The starting design was an antibody Fv directed at a NIPSNAP family protein from an Acidimicrobiaceae bacterium. It sat with its CDR-H3 loop between the target's strands and helices and its VL domain against an adjoining surface. Every structure and effect on binding described here is a computed estimate, and none was measured.

Target sequence: MMTTQLRRYDIADKAGLDRLVAWFPKLIPVREKYGFSVDWAFADYEHLQFIWSVSHDGDFDAAMVEYDPSPERAEAFAGFDNPITGMKVGFVDRVV

Starting design: VH: EVQLVESGGGLVQPGGSLRLSCAASGFTLKYYVMHWVRQAPGKGLEWVASINLRAGKIYYADSVKGRFTISADTSKNTAYLQMNSLRAEDTAVYYCARSELDADSDDQFELDYWGQGTLVTVSS VL: DIQMTQSPSSLSASVGDRVTITCRASQSINRGVAWYQQKPGKAPKLLIYSALIPQSGVPSRFSGSRSGTDFTLTISSLQPEDFATYYCQQADDIPLTFGQGTKVEIK

Predicted starting complex, target first:
Amino acid sequence: MMTTQLRRYDIADKAGLDRLVAWFPKLIPVREKYGFSVDWAFADYEHLQFIWSVSHDGDFDAAMVEYDPSPERAEAFAGFDNPITGMKVGFVDRVV
Amino acid sequence: EVQLVESGGGLVQPGGSLRLSCAASGFTLKYYVMHWVRQAPGKGLEWVASINLRAGKIYYADSVKGRFTISADTSKNTAYLQMNSLRAEDTAVYYCARSELDADSDDQFELDYWGQGTLVTVSS
Amino acid sequence: DIQMTQSPSSLSASVGDRVTITCRASQSINRGVAWYQQKPGKAPKLLIYSALIPQSGVPSRFSGSRSGTDFTLTISSLQPEDFATYYCQQADDIPLTFGQGTKVEIK
């Protein structure tokens, strides 16, 4: 059974959203190494939001315990100037 | 080394005012969310206020809204809590703490470093 | 507002015992639950973040878990230095809210 998490970020300004968009592909292979799938990611420039979905076909929590403190994740964030001003994250049910 | 040092606590009468300071070292304050959390004697922890300078967002607990003002001075790497119209129920140890938002975190507001606290006593 | 109901309020245990402390969120939250240890006269110290992940330097005997809206801190083999009060906190949204605390005492 696939577990899916929806992630919504508020972003400070257009330059910040540009930075996040440019950086985000660096995170994808790290998530995948730990068994996650990055389902899709969208930048909403009108509302200054970044919205993306991540899934795992096994034990999502066990994978997060290995992923979050991993050196690969830390390396991906090295030097990243974080533009996020707020977030809402939660588990969701797939409709289609 | 990340360090947070609170100061400015003391004895004050009801209706009085105090200003607390939280001096930060080992990190740049403007990149973090700063929080005040209080603990009345023998009681649990109660969140008071938060400031995210980067987002321009300030939050207050209902119990202090309109009486307390959180602020920060980035040139001094220091956060403040101005407490006005103090009441007996505001008696507590006041801690400052920080949290970080990142682009992959599952939460926004876990408090990874705390100061040692400063005591505020509101008594006739 | 998300309320966190923590239990038990106190417990007594022997060195080497497995200790479990539970926190229930009043509504669905993601994994934004933190666990803190507080010793008398000291500030709280972060043990577990995102419900599951030990903070750097925290002994491996401390672990967190979740099931639905129930969150658990486990100390697998209680040590003398673990006498403290433990608090859960939801860290997902404002207002930040804490459990009432659990005082752990040695028999």
């Amino acid at each position: 059974m696939m577990t899916t998490q929806l992630r919504r970020y508020d972003i400070a300004d257009k330059a910040g959203l540009d930075r996040l968009v440019a950086w985000f592909p660096k995170l994808i292979p790290v998530r995948e190494k730990y068994g996650f799938s990055v389902d899709w990611a969208f930048a909403d420039y009108e509302h200054l939001q970044f919205i993306w979905s991540v899934s795992h076909d096994g034990d999502f929590d066990a994978a997060m315990v290995e992923y979050d403190p991993s050196p690969e994740r830390a390396e991906a964030f090295a030097g990243f100037d974080n533009p996020i001003t707020g977030m809402k994250v939660g588990f969701v049910d797939r409709v289609v | 080394e990340v360090q947070l040092v609170e100061s400015g606590g003391g004895l004050v009468q009801p209706g009085g005012s105090l200003r607390l300071s939280c001096a930060a070292s080992g990190f740049t304050l403007k990149y973090y969310v700063m929080h005040w959390v209080r603990q009345a004697p023998g009681k649990g922890l109660e969140w008071v206020a938060s400031i995210n300078l980067r987002a321009g967002k300030i939050y207050y607990a209902d119990s202090v809204k309109g009486r307390f003002t959180i602020s920060a001075d980035t040139s001094k790497n220091t956060a403040y809590l101005q407490m006005n119209s103090l009441r007996a129920e505001d008696t507590a140890v006041y801690y400052c703490a920080r949290s970080e938002l990142d682009a992959d975190s599952d939460d926004q507001f876990e408090l990874d470093y705390w100061g040692q606290g400063t005591l505020v006593t509101v008594s006739s | 507002d998300i309320q966190m109901t923590q239990s038990p309020s106190s417990l007594s245990a022997s060195v080497g015992d497995r200790v479990t402390i539970t926190c229930r969120a009043s509504q669905s939250i993601n994994r934004g639950v933190a666990w803190y240890q507080q010793k008398p006269g000291k500030a709280p110290k972060l043990l577990i973040y995102s419900a599951l992940i030990p903070q750097s330097g925290v002994p491996s005997r401390f672990s967190g878990s979740r099931s639905g809206t129930d969150f658990t801190l486990t100390i697998s083999s209680l040590q003398p230095e673990d006498f403290a009060t433990y608090y859960c906190q939801q860290a997902d949204d404002i207002p930040l809210t804490f459990g009432q605390g659990t005082k752990v005492e040695i028999k």

Numbering is sequential along each chain; binder residues are marked VH or VL, and unmarked residues are the target's. At the centre, VH Asp104 formed salt bridges with Arg31 and Arg73 and a hydrogen bond with Tyr67. VH Asp102 also paired with Arg73, and VH Asp106 with Arg7, while VL Arg31 and VL Arg66 both engaged Asp61.

The VL Asn30Gly/Arg31Asn variant, set against the starting design, was predicted to be a stronger binder. In CDR-L1, VL Asn30 had rested on Val89 and Gly90, whereas glycine only grazed Phe91. VL Asn31 kept the arginine's contact with Phe91 but gave up its salt bridge to Asp61. Smaller side chains may have suited this surface, although the two effects were not separated. Both substitutions were carried forward.

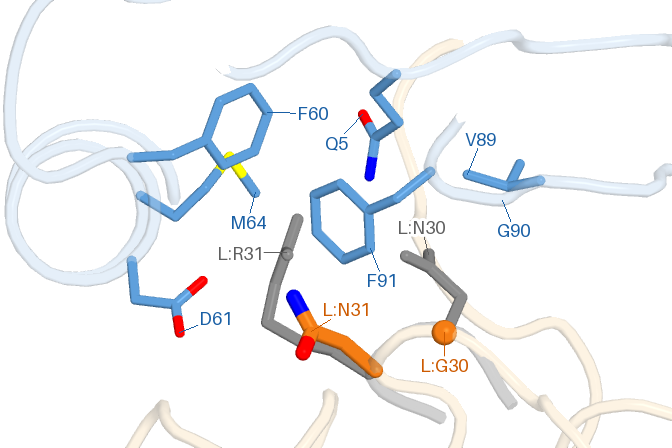
VL Asn30Gly/Arg31Asn near Asp61, Val89 and Phe91, with old side chains gray, new ones orange and target residues blue. Each close-up shows one of several predicted models, with close polar atoms joined by dashes; the text counts only contacts that most of the models share.

With VH Val33Phe/VL Asp92Tyr swapped in, the binder was expected to bind more strongly than the best design so far. Neither residue at VH 33, in CDR-H1, made steady contact. In CDR-L3, VL Tyr92 lay against Lys88 in place of the aspartate's salt bridge, and neighbouring VL Asp93 took over the charge pairing. Lysine offers both a hydrocarbon stem and a charged tip, so a ring beside an acid plausibly suited it. The pair was kept.

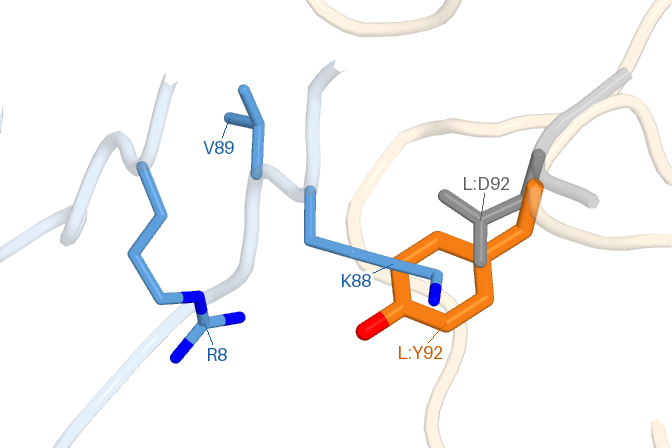
VL Asp92Tyr beside Arg8, Lys88 and Val89.

The VH Lys57Glu/VL Asn31Arg variant, modelled with the target, appeared to be a much weaker binder. VH Lys57, in CDR-H2, had paired with Asp10 and hydrogen-bonded to the Thr85 backbone; glutamate did neither. VL Arg31 regained its bridge to Asp61, but VH Asp104 lost bonds to Arg7 and Arg73. Either substitution could have been responsible, and neither was kept.

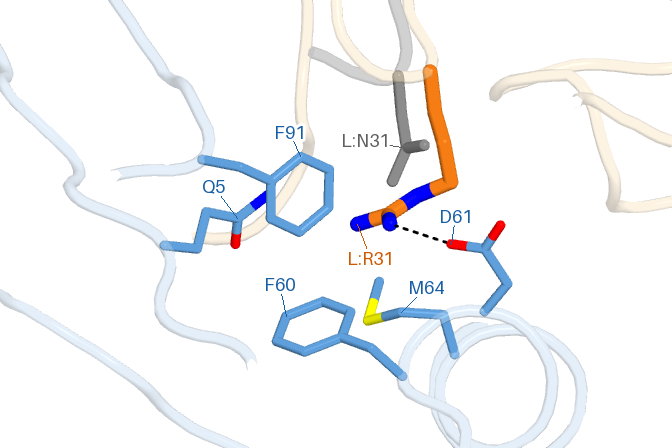
VL Asn31Arg near Phe60, Asp61 and Phe91.

VH Tyr31His gave a weaker predicted binder than the best design so far and was dropped. Neither side chain at this CDR-H1 position touched the target steadily. VH Leu101 and VH Ser105 lost contact with Met87, hinting at an indirect effect, but the contacts offered no clear explanation.

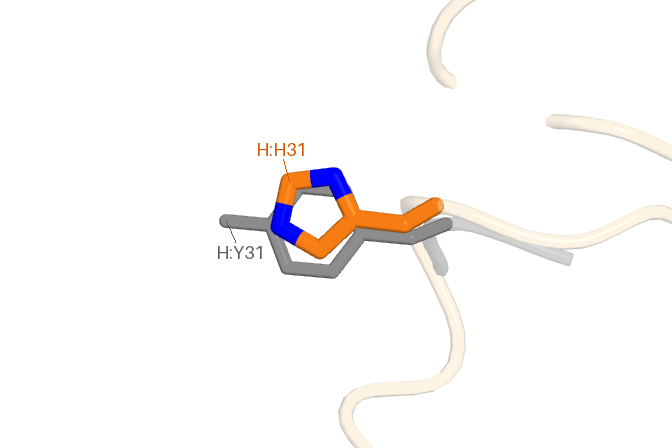
VH Tyr31His, with no target residue close enough to be drawn.

Introducing VL Gly30Trp/Tyr92Glu greatly weakened predicted binding. Tryptophan reached Gln5, Phe60 and Phe91, far beyond glycine's light touch, while glutamate abandoned the tyrosine's contact with Lys88. VH Asp104 again lost bonds to Arg7 and Arg73. Added bulk at the edge may have disturbed the centre, or the missing tyrosine may have mattered more. Both were discarded.

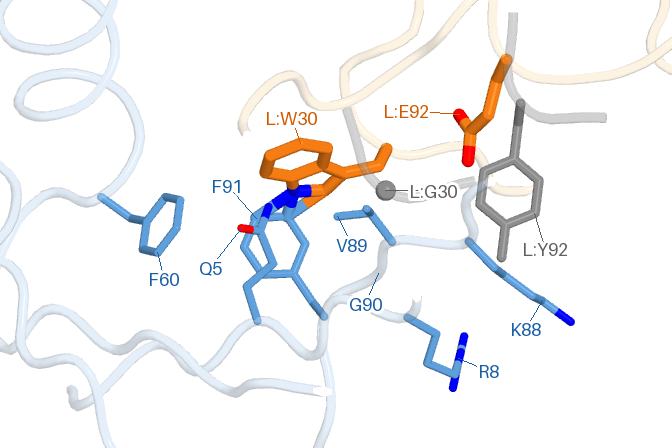
VL Gly30Trp/Tyr92Glu near Gln5, Phe60, Lys88 and Phe91.

The VL Asn31Gly variant seemed, in the model, no different in binding strength. Glycine merely brushed Phe91, against which asparagine had rested, suggesting that this side-chain contact contributed little. Asparagine stayed.

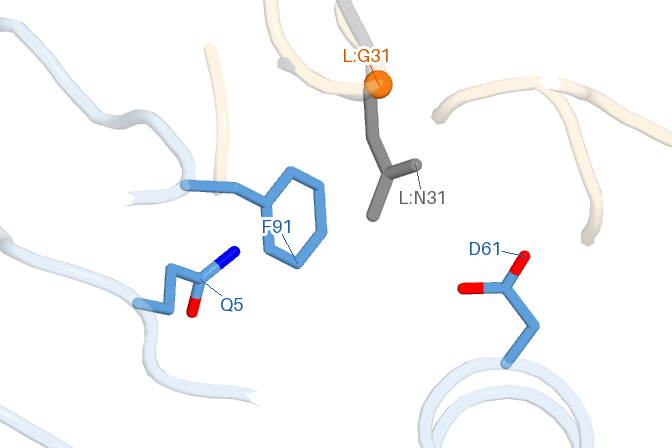
VL Asn31Gly near Gln5, Asp61 and Phe91.

VL Asn31Arg alone, set against the best design so far, was a far weaker predicted binder and was rejected. Arginine left Phe91 to pair with Asp61 and touch Met64, while VH Asp104 lost bonds to Arg7 and Arg73. Since asparagine and glycine were both tolerated, the long, charged side chain probably made its salt bridge at the expense of the CDR-H3 fit. Its removal had therefore likely helped the first variant.

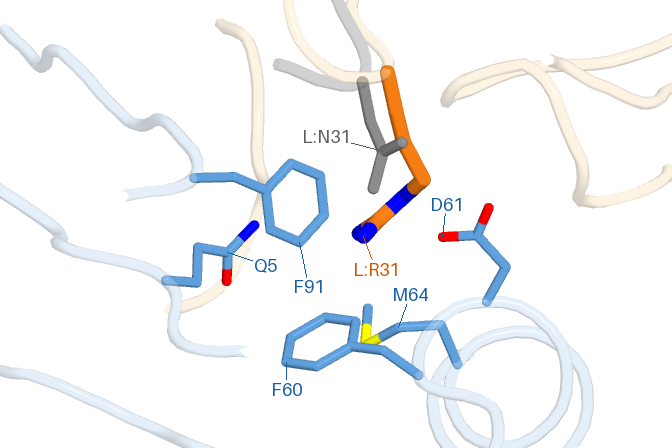
VL Asn31Arg near Asp61, Met64 and Phe91.

With VH Asp104Arg/VL Tyr49Lys, the binder was computed to bind about as well as the best design so far. Arginine lost the aspartate's salt bridges but lay along Arg73 and Phe77 and hydrogen-bonded to the Phe77 backbone. In the framework, VL Lys49 lost the tyrosine's hydrogen bond to Asp68. VH Ala103 gained backbone bonds to Arg7 and Asn82, so rearrangement may have compensated for the charge reversal. The pair was not adopted.

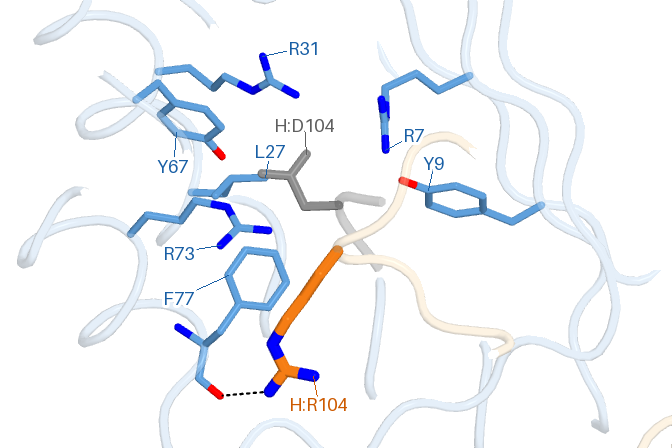
VH Asp104Arg among Arg7, Arg31, Tyr67, Arg73 and Phe77.

The modelled VH Asp102Asn/Gln108Phe variant appeared to bind much more weakly. Asparagine reduced the salt bridge with Arg73 to a hydrogen bond. Phenylalanine covered Thr85 through Met87 but could not reproduce glutamine's hydrogen bond to the Met87 backbone. Added surface contact apparently did not repay the polar losses, and both substitutions were dropped.

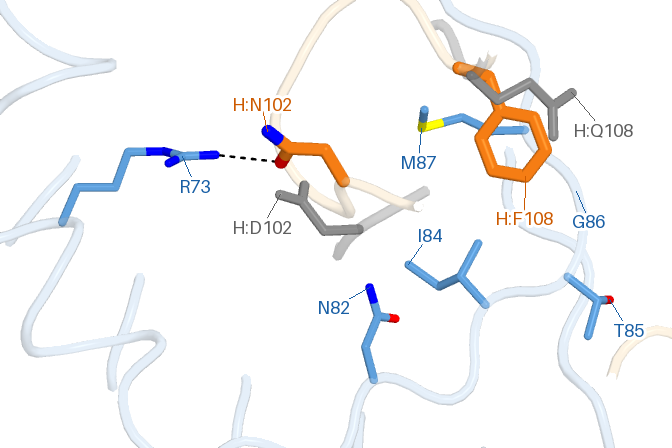
VH Asp102Asn/Gln108Phe near Arg73, Thr85 and Met87.

The VH Gln108Gly/VL Tyr92Lys variant was also predicted to be a far weaker binder. Glycine lost the glutamine's hold on Met87. Lysine found the Val89 backbone but gave up the tyrosine's contact with Lys88, a residue of like charge. Losing two contacts along one strand was a plausible cause, and the pair was set aside.

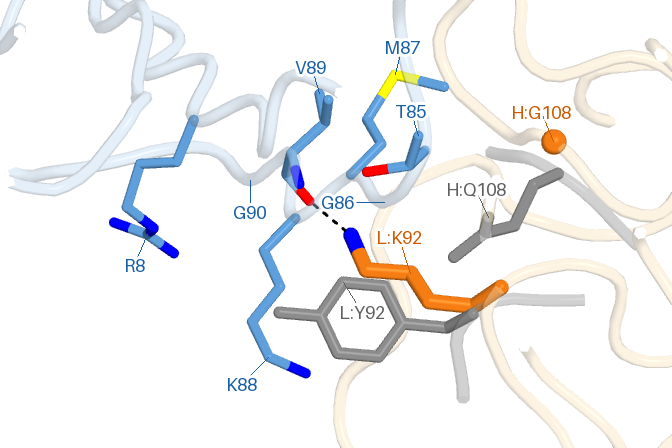
VH Gln108Gly/VL Tyr92Lys along the strand bearing Met87, Lys88 and Val89.

Swapping in VH Asp102Glu/VL Asp93Ile left a much weaker binder in the model. Glutamate preserved the salt bridge to Arg73, but isoleucine lost both the charge pairing and the contact with Lys88. That loss may have been decisive, although the longer acid could also have strained CDR-H3. Neither was retained.

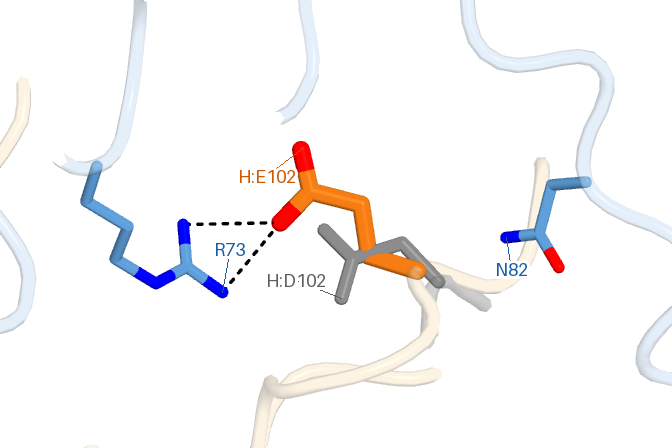
VH Asp102Glu near Arg73 and Asn82.

The VH Lys57Arg/Asp102Gln variant, modelled with the target, was seemingly far weaker as a binder. Arginine kept the bridge to Asp10 but not the bond to the Thr85 backbone. Glutamine lost Arg73 and only skimmed Met87, and the binder shifted on the target. VH Asp102 may have helped to position the loop, though it was never changed alone. The pair was discarded.

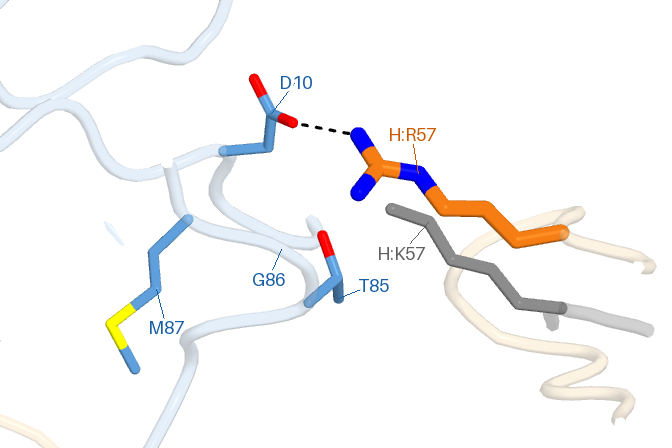
VH Lys57Arg near Asp10 and Thr85.

VH Leu101Tyr, compared with the best design so far, strengthened predicted binding. Leucine, in CDR-H3, had touched Ile84, Thr85 and Met87. Tyrosine kept the main-chain bond to Asn82 and the contact with Ile84, and added a hydrogen bond to the Ile84 backbone. Nearby, VH Arg54 and VH Lys57 traded hydrogen bonds for close packing. A ring with a polar tip probably suited a target loop offering both nonpolar surface and exposed backbone. The substitution was carried forward.

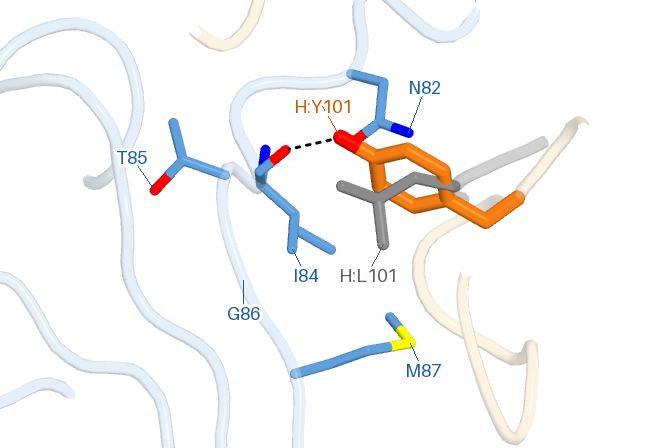
VH Leu101Tyr near Asn82, Ile84 and Met87.

With VH Asp104Met/Asp106Met, the expected binding was far weaker, and the binder could not be placed reliably on the target. The aspartates had engaged Arg7, Arg31, Arg73, Gln5 and Tyr67. Methionine cannot form salt bridges, so removing both acids probably left this polar site poorly matched. Both were rejected.

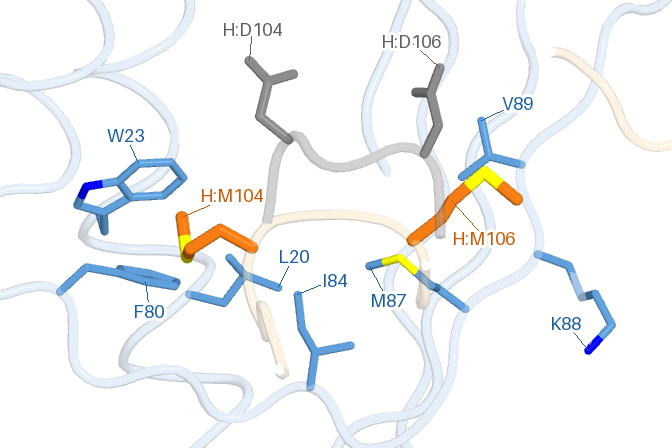
VH Asp104Met/Asp106Met laid onto the earlier design's pose, near Trp23, Phe80, Met87 and Val89.

The modelled VH Asp104Thr variant also appeared to be a much weaker binder and was dropped. Threonine still touched Leu27, Tyr67 and Phe77 and hydrogen-bonded to Arg73, but lost the salt bridges and the bond to Tyr67. Because the arginine-containing variant had been tolerated, charge alone was an incomplete explanation; threonine may have been too short to find compensating contacts.

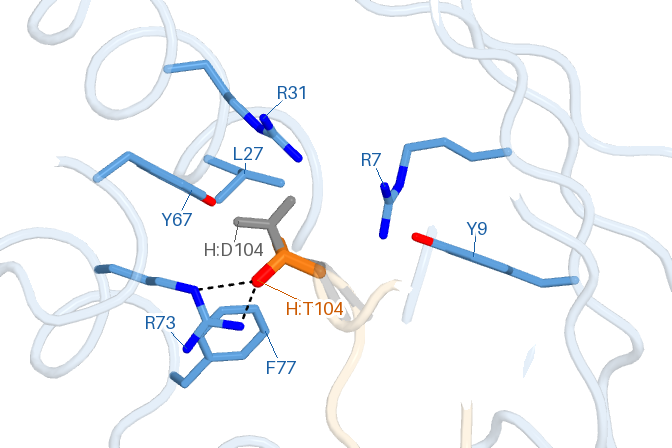
VH Asp104Thr among Leu27, Arg31, Tyr67, Arg73 and Phe77.

The best design overall combined VH Val33Phe/Leu101Tyr with VL Asn30Gly/Arg31Asn/Asp92Tyr. It was predicted to bind far more strongly than the starting design, with a confidently modelled interface.

Final design: VH: EVQLVESGGGLVQPGGSLRLSCAASGFTLKYYFMHWVRQAPGKGLEWVASINLRAGKIYYADSVKGRFTISADTSKNTAYLQMNSLRAEDTAVYYCARSEYDADSDDQFELDYWGQGTLVTVSS VL: DIQMTQSPSSLSASVGDRVTITCRASQSIGNGVAWYQQKPGKAPKLLIYSALIPQSGVPSRFSGSRSGTDFTLTISSLQPEDFATYYCQQAYDIPLTFGQGTKVEIK

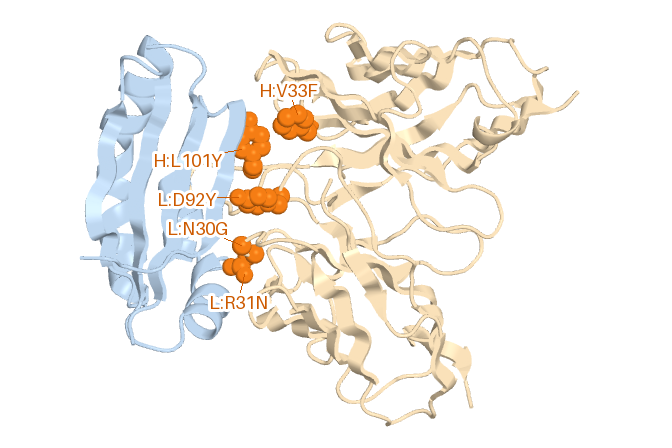
The final complex, with the target pale blue, the binder pale orange and side chains that differ from the start as orange spheres.

For this target, the predictions favored a CDR-H3 with aspartates at VH 102, 104 and 106 facing Arg7, Arg31 and Arg73, although VH 104 accepted arginine in one paired substitution. They favored tyrosine at VH 101 against Ile84 and, on evidence from paired changes, glutamine at VH 108 along Thr85 to Met87, lysine at VH 57, and VL Tyr92 with VL Asp93 around Lys88. Small, neutral residues suited VL 30 and 31, near Phe91, and VH Tyr31 was better left in place. The clearest things to avoid were arginine at VL 31, neutral replacements for the CDR-H3 acids, and new peripheral contacts that came at the cost of central ones.